Replacing residues in a minibinder for acetolactate synthase small subunit

The target is the acetolactate synthase small subunit from Lactobacillales.

Target sequence: MRRMLTAKLKNSTGVLNRFTGVLSRRQVNIESISVGHTDEPEISRITIIIDVETLEESELIIKQLNRLIDVVRVRDITDIPHLEREVILVKLSAPPAKRAEILAIIQPFRASVVDVAPKSITIQMSGDSEKIEALLRVIRPYGIQNVARTGATGFSRDFS

Starting binder: SRRERLKRALKEYEAQDRELIDFLRRELAKYGDSDPEKREAFEYAIEVVEEELEDFREKYEALQ

Modelled complex:
Amino acid sequence: MRRMLTAKLKNSTGVLNRFTGVLSRRQVNIESISVGHTDEPEISRITIIIDVETLEESELIIKQLNRLIDVVRVRDITDIPHLEREVILVKLSAPPAKRAEILAIIQPFRASVVDVAPKSITIQMSGDSEKIEALLRVIRPYGIQNVARTGATGFSRDFS
Amino acid sequence: SRRERLKRALKEYEAQDRELIDFLRRELAKYGDSDPEKREAFEYAIEVVEEELEDFREKYEALQ
């Protein structure tokens, strides 16, 4: 089962190695990791997507991560209201004869062209994982040459 | 107010998803039985966007 965990980390030497070391020692399947600085210079935020067999496994991982001195708070946000965003770059085979068709398909997804070459186009999209997968399926027949994905960044929602 | 700004944003997102669904349906109509893989890809994309559209509608109604 897919679980989205978020945590705040103190910016100290080796904190990311210690954080991911918990997952590595448990041989946890990691689908993606996204990490970056917050507006507070000493704090980073990590979003991690893991594949586990049971909720109990996820809870044990969260307990172990929360024991780390540099980890402020670990939350499983999978089943609570949350926002999710990821950025992708995709290089497509796009000979001149196919180019107009490809541009017409990607534009309604709000994807952007960021590079054009004689037989290829590179596009960028930001969205949730389902909408990104939808775009990828639609453009796959043209020939995906390369994909770079950031992994999802997640936020729990606030309704007040 | 923040509530009114949220309502406007949800209406804009809903309108964008309607445009995307209309486009995807026109593209789907081009393939018929001749390209099952493309047909499936467009059917999946329509389902995903329809789900997002319904989510925007529900959130808009919750703000009424």

All structures and binding effects here are computed rather than measured, and may be mistaken.

Q: What's the likely effect of Ala9Trp and Ala41Gly in the binder?

A: Likely a gain in binding. The starting design has no reliable placement on the target, but this one does. Trp9, in the binder's first helix, lays its broad ring against target Arg157 and Phe159, while Gly41, in the second, only grazes target Arg137 and Val138. The ring is a plausible anchor, though the replacements arrive together. This becomes the running best.

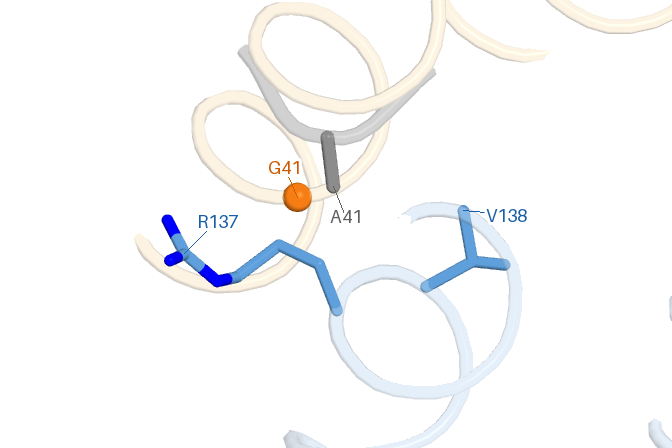
Ala41Gly near target Arg137 and Val138, with the old side chain gray, the new one orange and target residues blue. These views use one predicted model apiece and draw its polar contacts as dashes; the discussion ignores those that don't recur across predictions.

Q: Does Glu52Gln weaken or strengthen binding to the target?

A: Neither; predicted binding is steady. Glu52, in the second helix, forms a salt bridge with target Lys131 but sits near the like charge of target Asp128. Neutral Gln52 hydrogen-bonds to both and to target Glu130. Losing an attraction and a repulsion may even out. The running best stays.

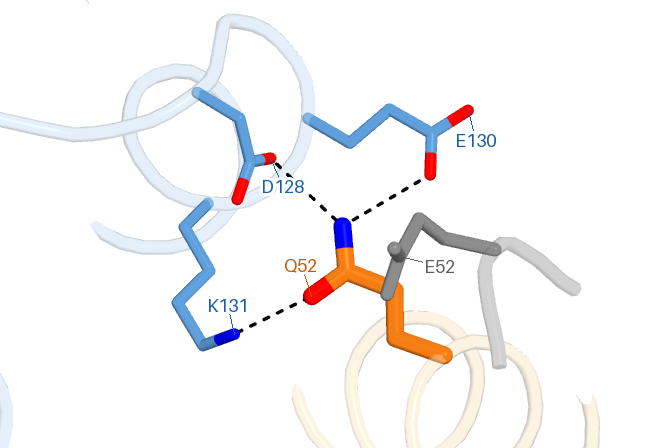
Glu52Gln with target Asp128, Glu130 and Lys131.

Q: What are Tyr13Phe, Leu24Met, Glu37Ala and Lys59Leu likely to do to binding?

A: Likely diminish it greatly, leaving no dependable pose. In the running best, Leu24 rests on target Phe109, Glu37 on target Pro141, and Lys59 hydrogen-bonds to the backbone of target Thr78, which a leucine side chain cannot do. Tyr13 only brushes the target. No single replacement can be blamed, and all are dropped.

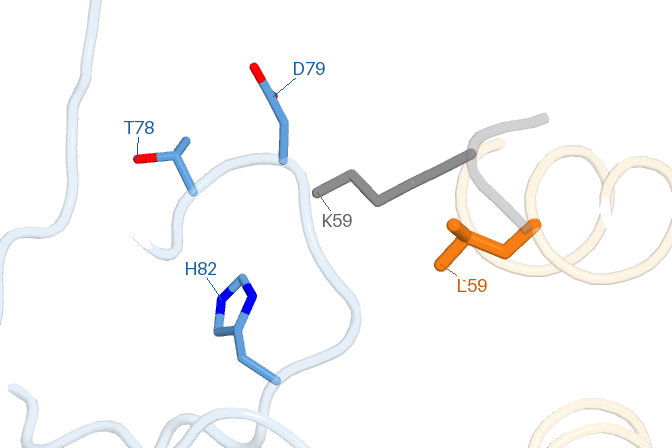
Lys59Leu laid onto the earlier design's pose, near target Thr78, Asp79 and His82.

Q: If we swap in Tyr13Leu, Phe23Leu, Leu24Glu and Glu52Ile, does the binder hold onto the target any differently?

A: Yes, it is predicted to lose much of its hold, with no settled placement. Phe23 and Leu24 cover a greasy patch at target Ile105, Pro108 and Phe109, where a smaller side chain and a new charge may fit poorly. Ile52 also gives up the salt bridge to target Lys131 with no hydrogen bonds in return. None is kept.

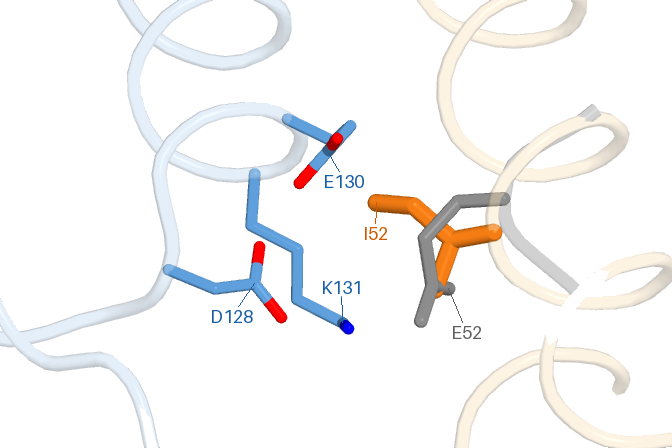
Glu52Ile overlaid on the earlier pose, near target Asp128, Glu130 and Lys131.

Q: What's the likely effect of Glu40Lys and Lys59Gln?

A: Likely a loss in binding, and the pose becomes uncertain. Glu40 forms a salt bridge with target Arg137, so lysine could turn attraction into repulsion. Gln59 also shortens the side chain that reaches the backbone of target Thr78. Both are set aside.

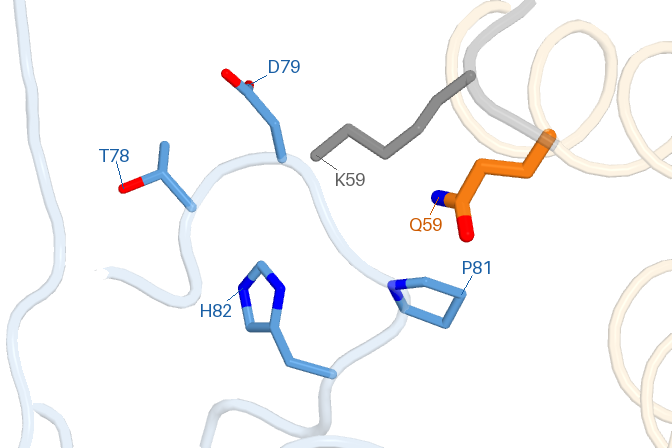
Lys59Gln placed on the earlier pose, near target Thr78, Asp79, Pro81 and His82.

Q: Do Arg2Pro, Leu6Trp, Phe23Trp and Phe42Met weaken or strengthen binding?

A: They weaken predicted binding sharply, and no trustworthy pose emerges. All four original residues touch the target: Arg2 and Leu6 at its Phe159, Phe23 at its Ile105 and Pro108, and Phe42 at its Val138. The tryptophans may crowd these surfaces, but the cause is unresolved. The running best stands.

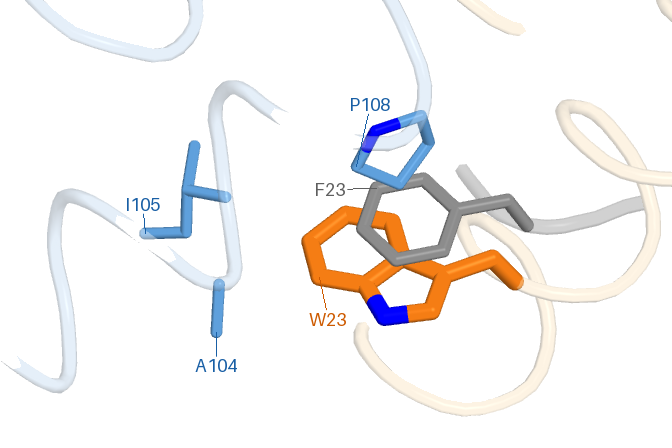
Phe23Trp with target Ala104, Ile105 and Pro108.

Q: What's Tyr44Leu likely to do to binding?

A: Likely enhance it. Tyr44, in the second helix, lies against target Glu133 and Arg137, whereas Leu44 keeps only the arginine. Binder Val48 picks up target Glu133, and binder Arg5 and Trp9 gain contacts with target Phe159 and Pro81 respectively, although binder Phe23 leaves target Ile105. Removing the bulky ring may let the helices settle better. Leu44 joins the running best.

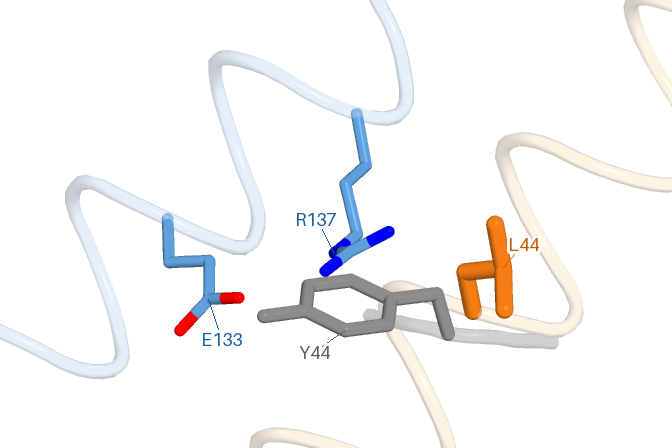
Tyr44Leu beside target Glu133 and Arg137.

Q: If we swap in Asp17Glu and Val48Tyr, does the binder hold on any differently?

A: Yes, its modelled hold is far weaker. Glu17 preserves the salt bridge to target Lys131, and Tyr48 adds target Ala134 to valine's contacts. Farther away, however, binder Arg5 loses target Phe159 and binder Trp9 loses target Pro81. The larger side chains may shift the binder off that end of the site. Neither is kept.

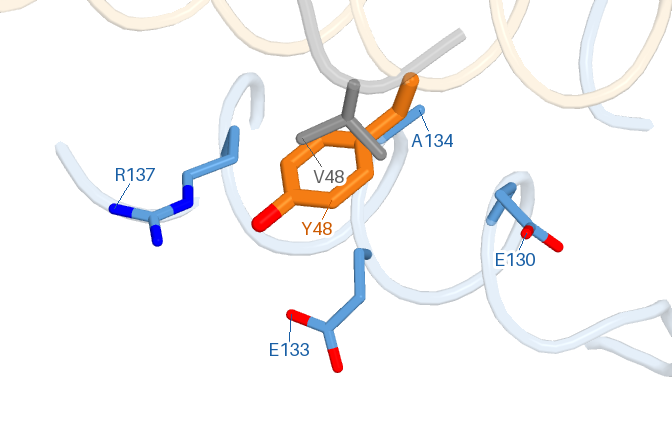
Val48Tyr among target Glu130, Glu133, Ala134 and Arg137.

Q: What's the likely effect of Arg2Val and Tyr13Met?

A: Likely a large loss in binding, with no convincing pose. In the running best, Arg2 leans on target Phe159 and Tyr13 now hydrogen-bonds to target Asp128. Valine has less reach and methionine lacks the hydroxyl, but the pair cannot tell us whether either difference is responsible. Both are dropped.

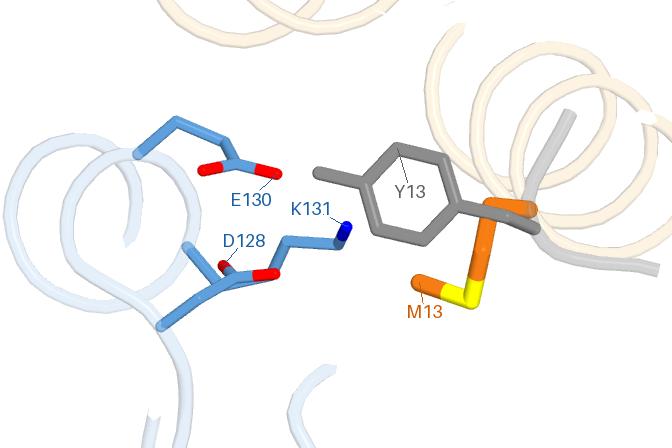
Tyr13Met laid onto the earlier pose, near target Asp128, Glu130 and Lys131.

Q: Do Leu6Met and Trp9Ala weaken or strengthen binding?

A: They weaken it in the prediction. Met6 still touches target Phe159, as leucine does. Ala9 has no lasting contact where tryptophan spans target Pro81, Arg157 and Phe159, and binder Arg5 also lets go of that phenylalanine. The missing ring is the likelier cause, though it is not tested alone. The running best is unchanged.

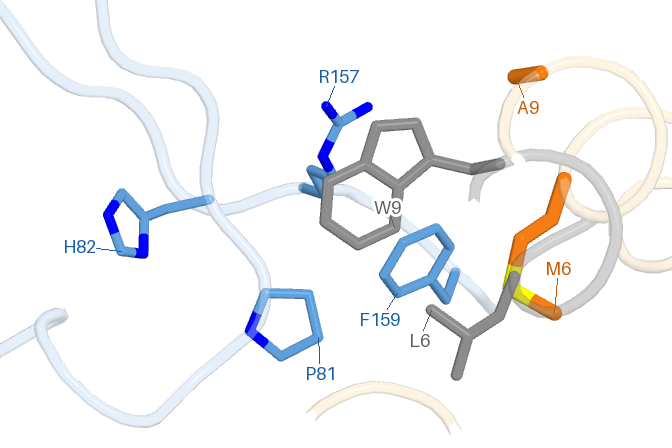
Trp9Ala and Leu6Met with target Pro81, His82, Arg157 and Phe159.

Q: What's Val48Ile likely to do to binding?

A: Likely enhance it. Ile48 keeps target Glu130 and Glu133 and trades target Arg137 for Ala134. Binder Phe23 regains target Ile105, and binder Val49 meets target Lys131. One extra carbon seems to fill this space on the target helix, where tyrosine may have been too much. Ile48 is carried forward.

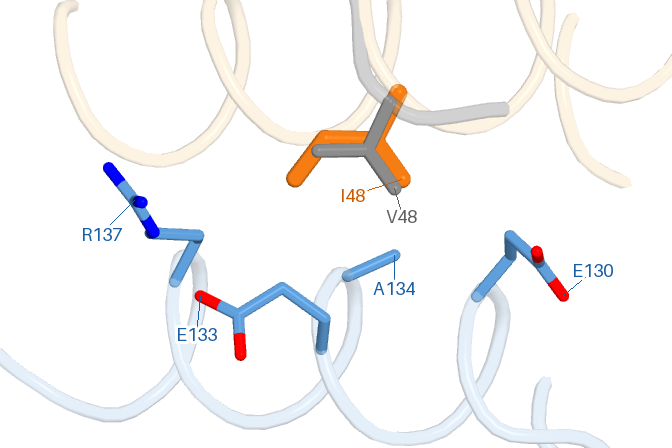
Val48Ile among target Glu130, Glu133, Ala134 and Arg137.

Q: If we swap in Trp9Val and Leu24Gln, does the binder hold on any differently?

A: Yes, it is expected to hold far less well, and its placement becomes unreliable. Valine cannot match tryptophan's reach across target Pro81, Arg157 and Phe159, and polar glutamine is probably a poorer partner than leucine for target Phe109. Two separate nonpolar contacts are disturbed at once, and neither replacement stays.

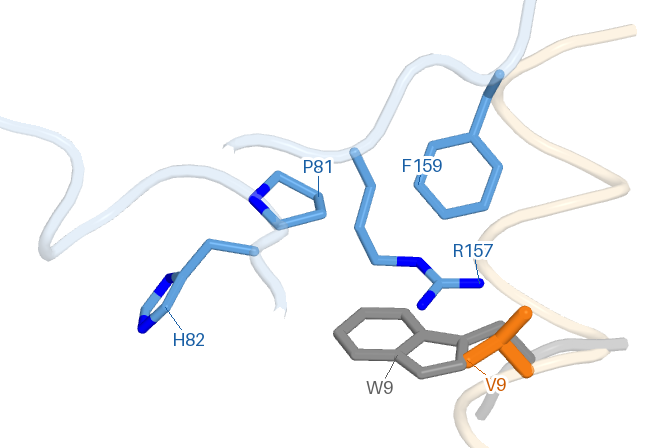
Trp9Val overlaid on the earlier pose, near target Pro81, His82, Arg157 and Phe159.

Q: What's the likely effect of Glu52Gln now that Leu44 and Ile48 are in place?

A: Likely no real change. Gln52 again exchanges the salt bridge to target Lys131 and the repulsion from target Asp128 for hydrogen bonds to both and to target Glu130. The trade still appears even, so the running best keeps Glu52.

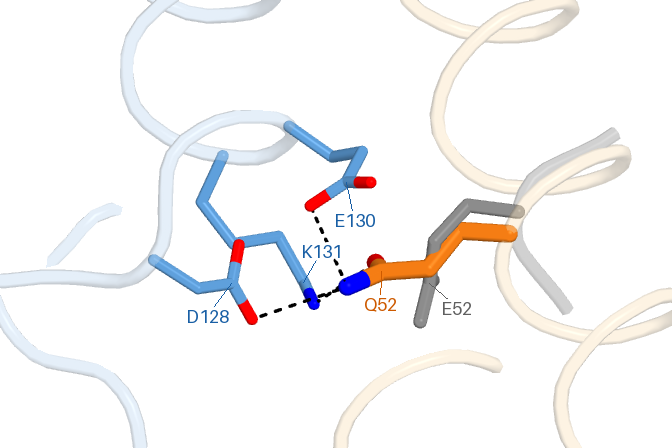
Glu52Gln beside target Asp128, Glu130 and Lys131.

Q: Do Tyr13Gln and Glu52Gln together weaken or strengthen binding?

A: They strengthen predicted binding. Gln52 makes the same hydrogen bonds as before, while Gln13 gives up tyrosine's bond to target Asp128 and has no steady contact. Since Gln52 alone changes little, the gain points to Gln13 or the pairing, though the contacts do not explain it. Tyrosine's bond is evidently dispensable here. Both enter the running best.

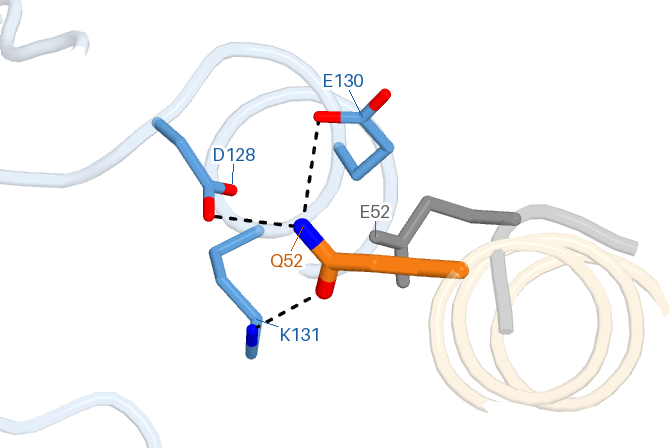
Glu52Gln with target Asp128, Glu130 and Lys131.

Q: What are Leu20Phe and Lys38Arg likely to do to binding?

A: Likely diminish it severely, leaving no reliable pose. Leu20 nestles among target Pro108, Phe109 and Lys131. Lys38 lies on target Pro141 and Tyr142 and pairs with target Glu101, close to the like charge of target Lys98. Both replacements keep the general chemistry but add bulk, which either spot may be unable to take. They are dropped.

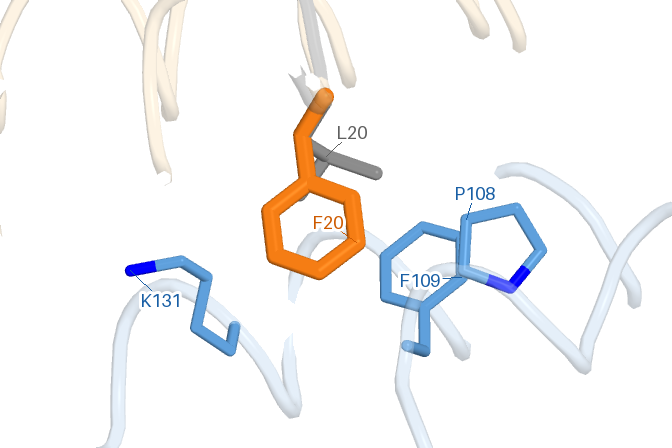
Leu20Phe placed on the earlier pose, near target Pro108, Phe109 and Lys131.

Q: If we swap in Arg2Gln and Leu63Tyr, does the binder hold on any differently?

A: Yes, it is predicted to hold less well. Gln2 still touches target Phe159 but loses arginine's hydrogen bond to the backbone of target Ser160. Tyr63 reaches target Pro81, where leucine makes no steady contact. The new contact may not repay the lost bond, and the running best stays.

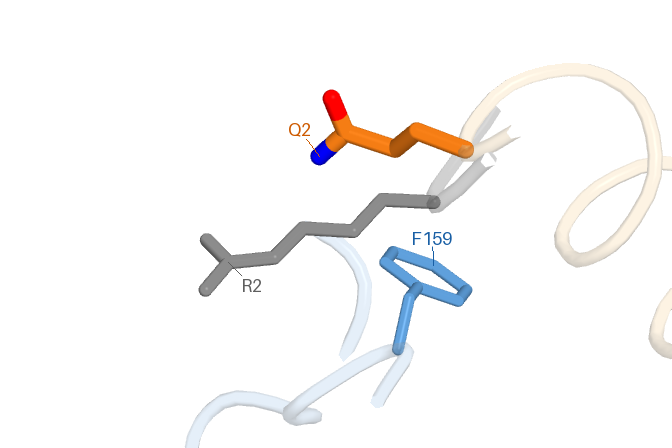
Arg2Gln near target Phe159, with the old binder laid onto the new pose.

Q: What's the likely effect of Leu6Arg, Gln16Asp, Leu44Glu and Val49Ile?

A: Likely a gain in binding. Glu44 still lies against target Arg137 and adds salt bridges to it and to target Arg140. Ile49 packs against target Glu130, Lys131 and Ala134, where valine only skims the alanine. Arg6 keeps leucine's contacts with target Pro81 and Phe159, and Asp16 gives up a faint touch on target Arg110. Charge pairing and fuller packing are plausible reasons, though neither is isolated. All four are kept.

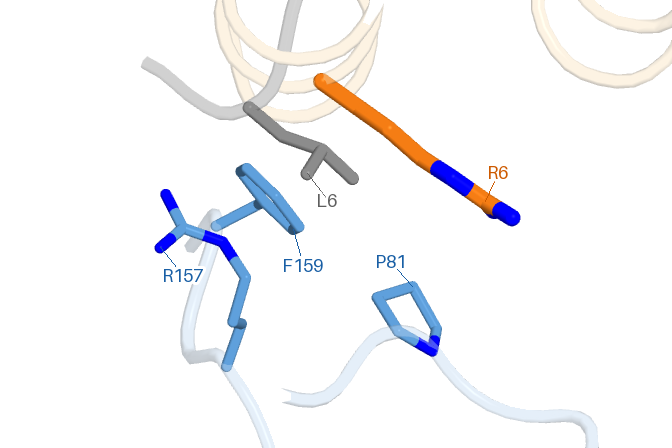
Leu6Arg with target Pro81, Arg157 and Phe159.

That design is the overall best, with a confidently modelled interface and far better predicted binding than the start.

Final binder: SRRERRKRWLKEQEADDRELIDFLRRELAKYGDSDPEKREGFEEAIEIIEEQLEDFREKYEALQ

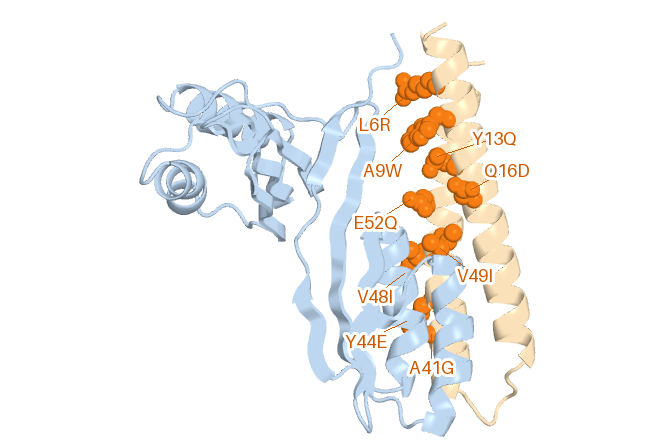
The final complex, with the target pale blue, the binder pale orange and side chains that differ from the start as orange spheres.

The predictions favor a large aromatic at binder position 9, against target Arg157 and Phe159, with arginines at 2, 5 and 6 gathered around that phenylalanine. They also favor keeping binder Leu20, Phe23, Leu24 and Phe42 over the nonpolar surface formed by target Ile105, Pro108, Phe109 and Val138.

Along the target helix from Glu130 to Arg137, isoleucines suit binder positions 48 and 49. The preferred charge pairs are binder Asp17 with target Lys131, binder Lys38 with target Glu101, and binder Glu44 with target Arg137 and Arg140. Glutamine at binder position 52 helps only when paired with Gln13.

The predictions argue against a ring at binder position 44. They also disfavor shrinking Trp9, making Leu24 polar, reversing the charge at 40, or adding much bulk at 20, 23, 38 or 48, though those warnings come from designs with several replacements at once.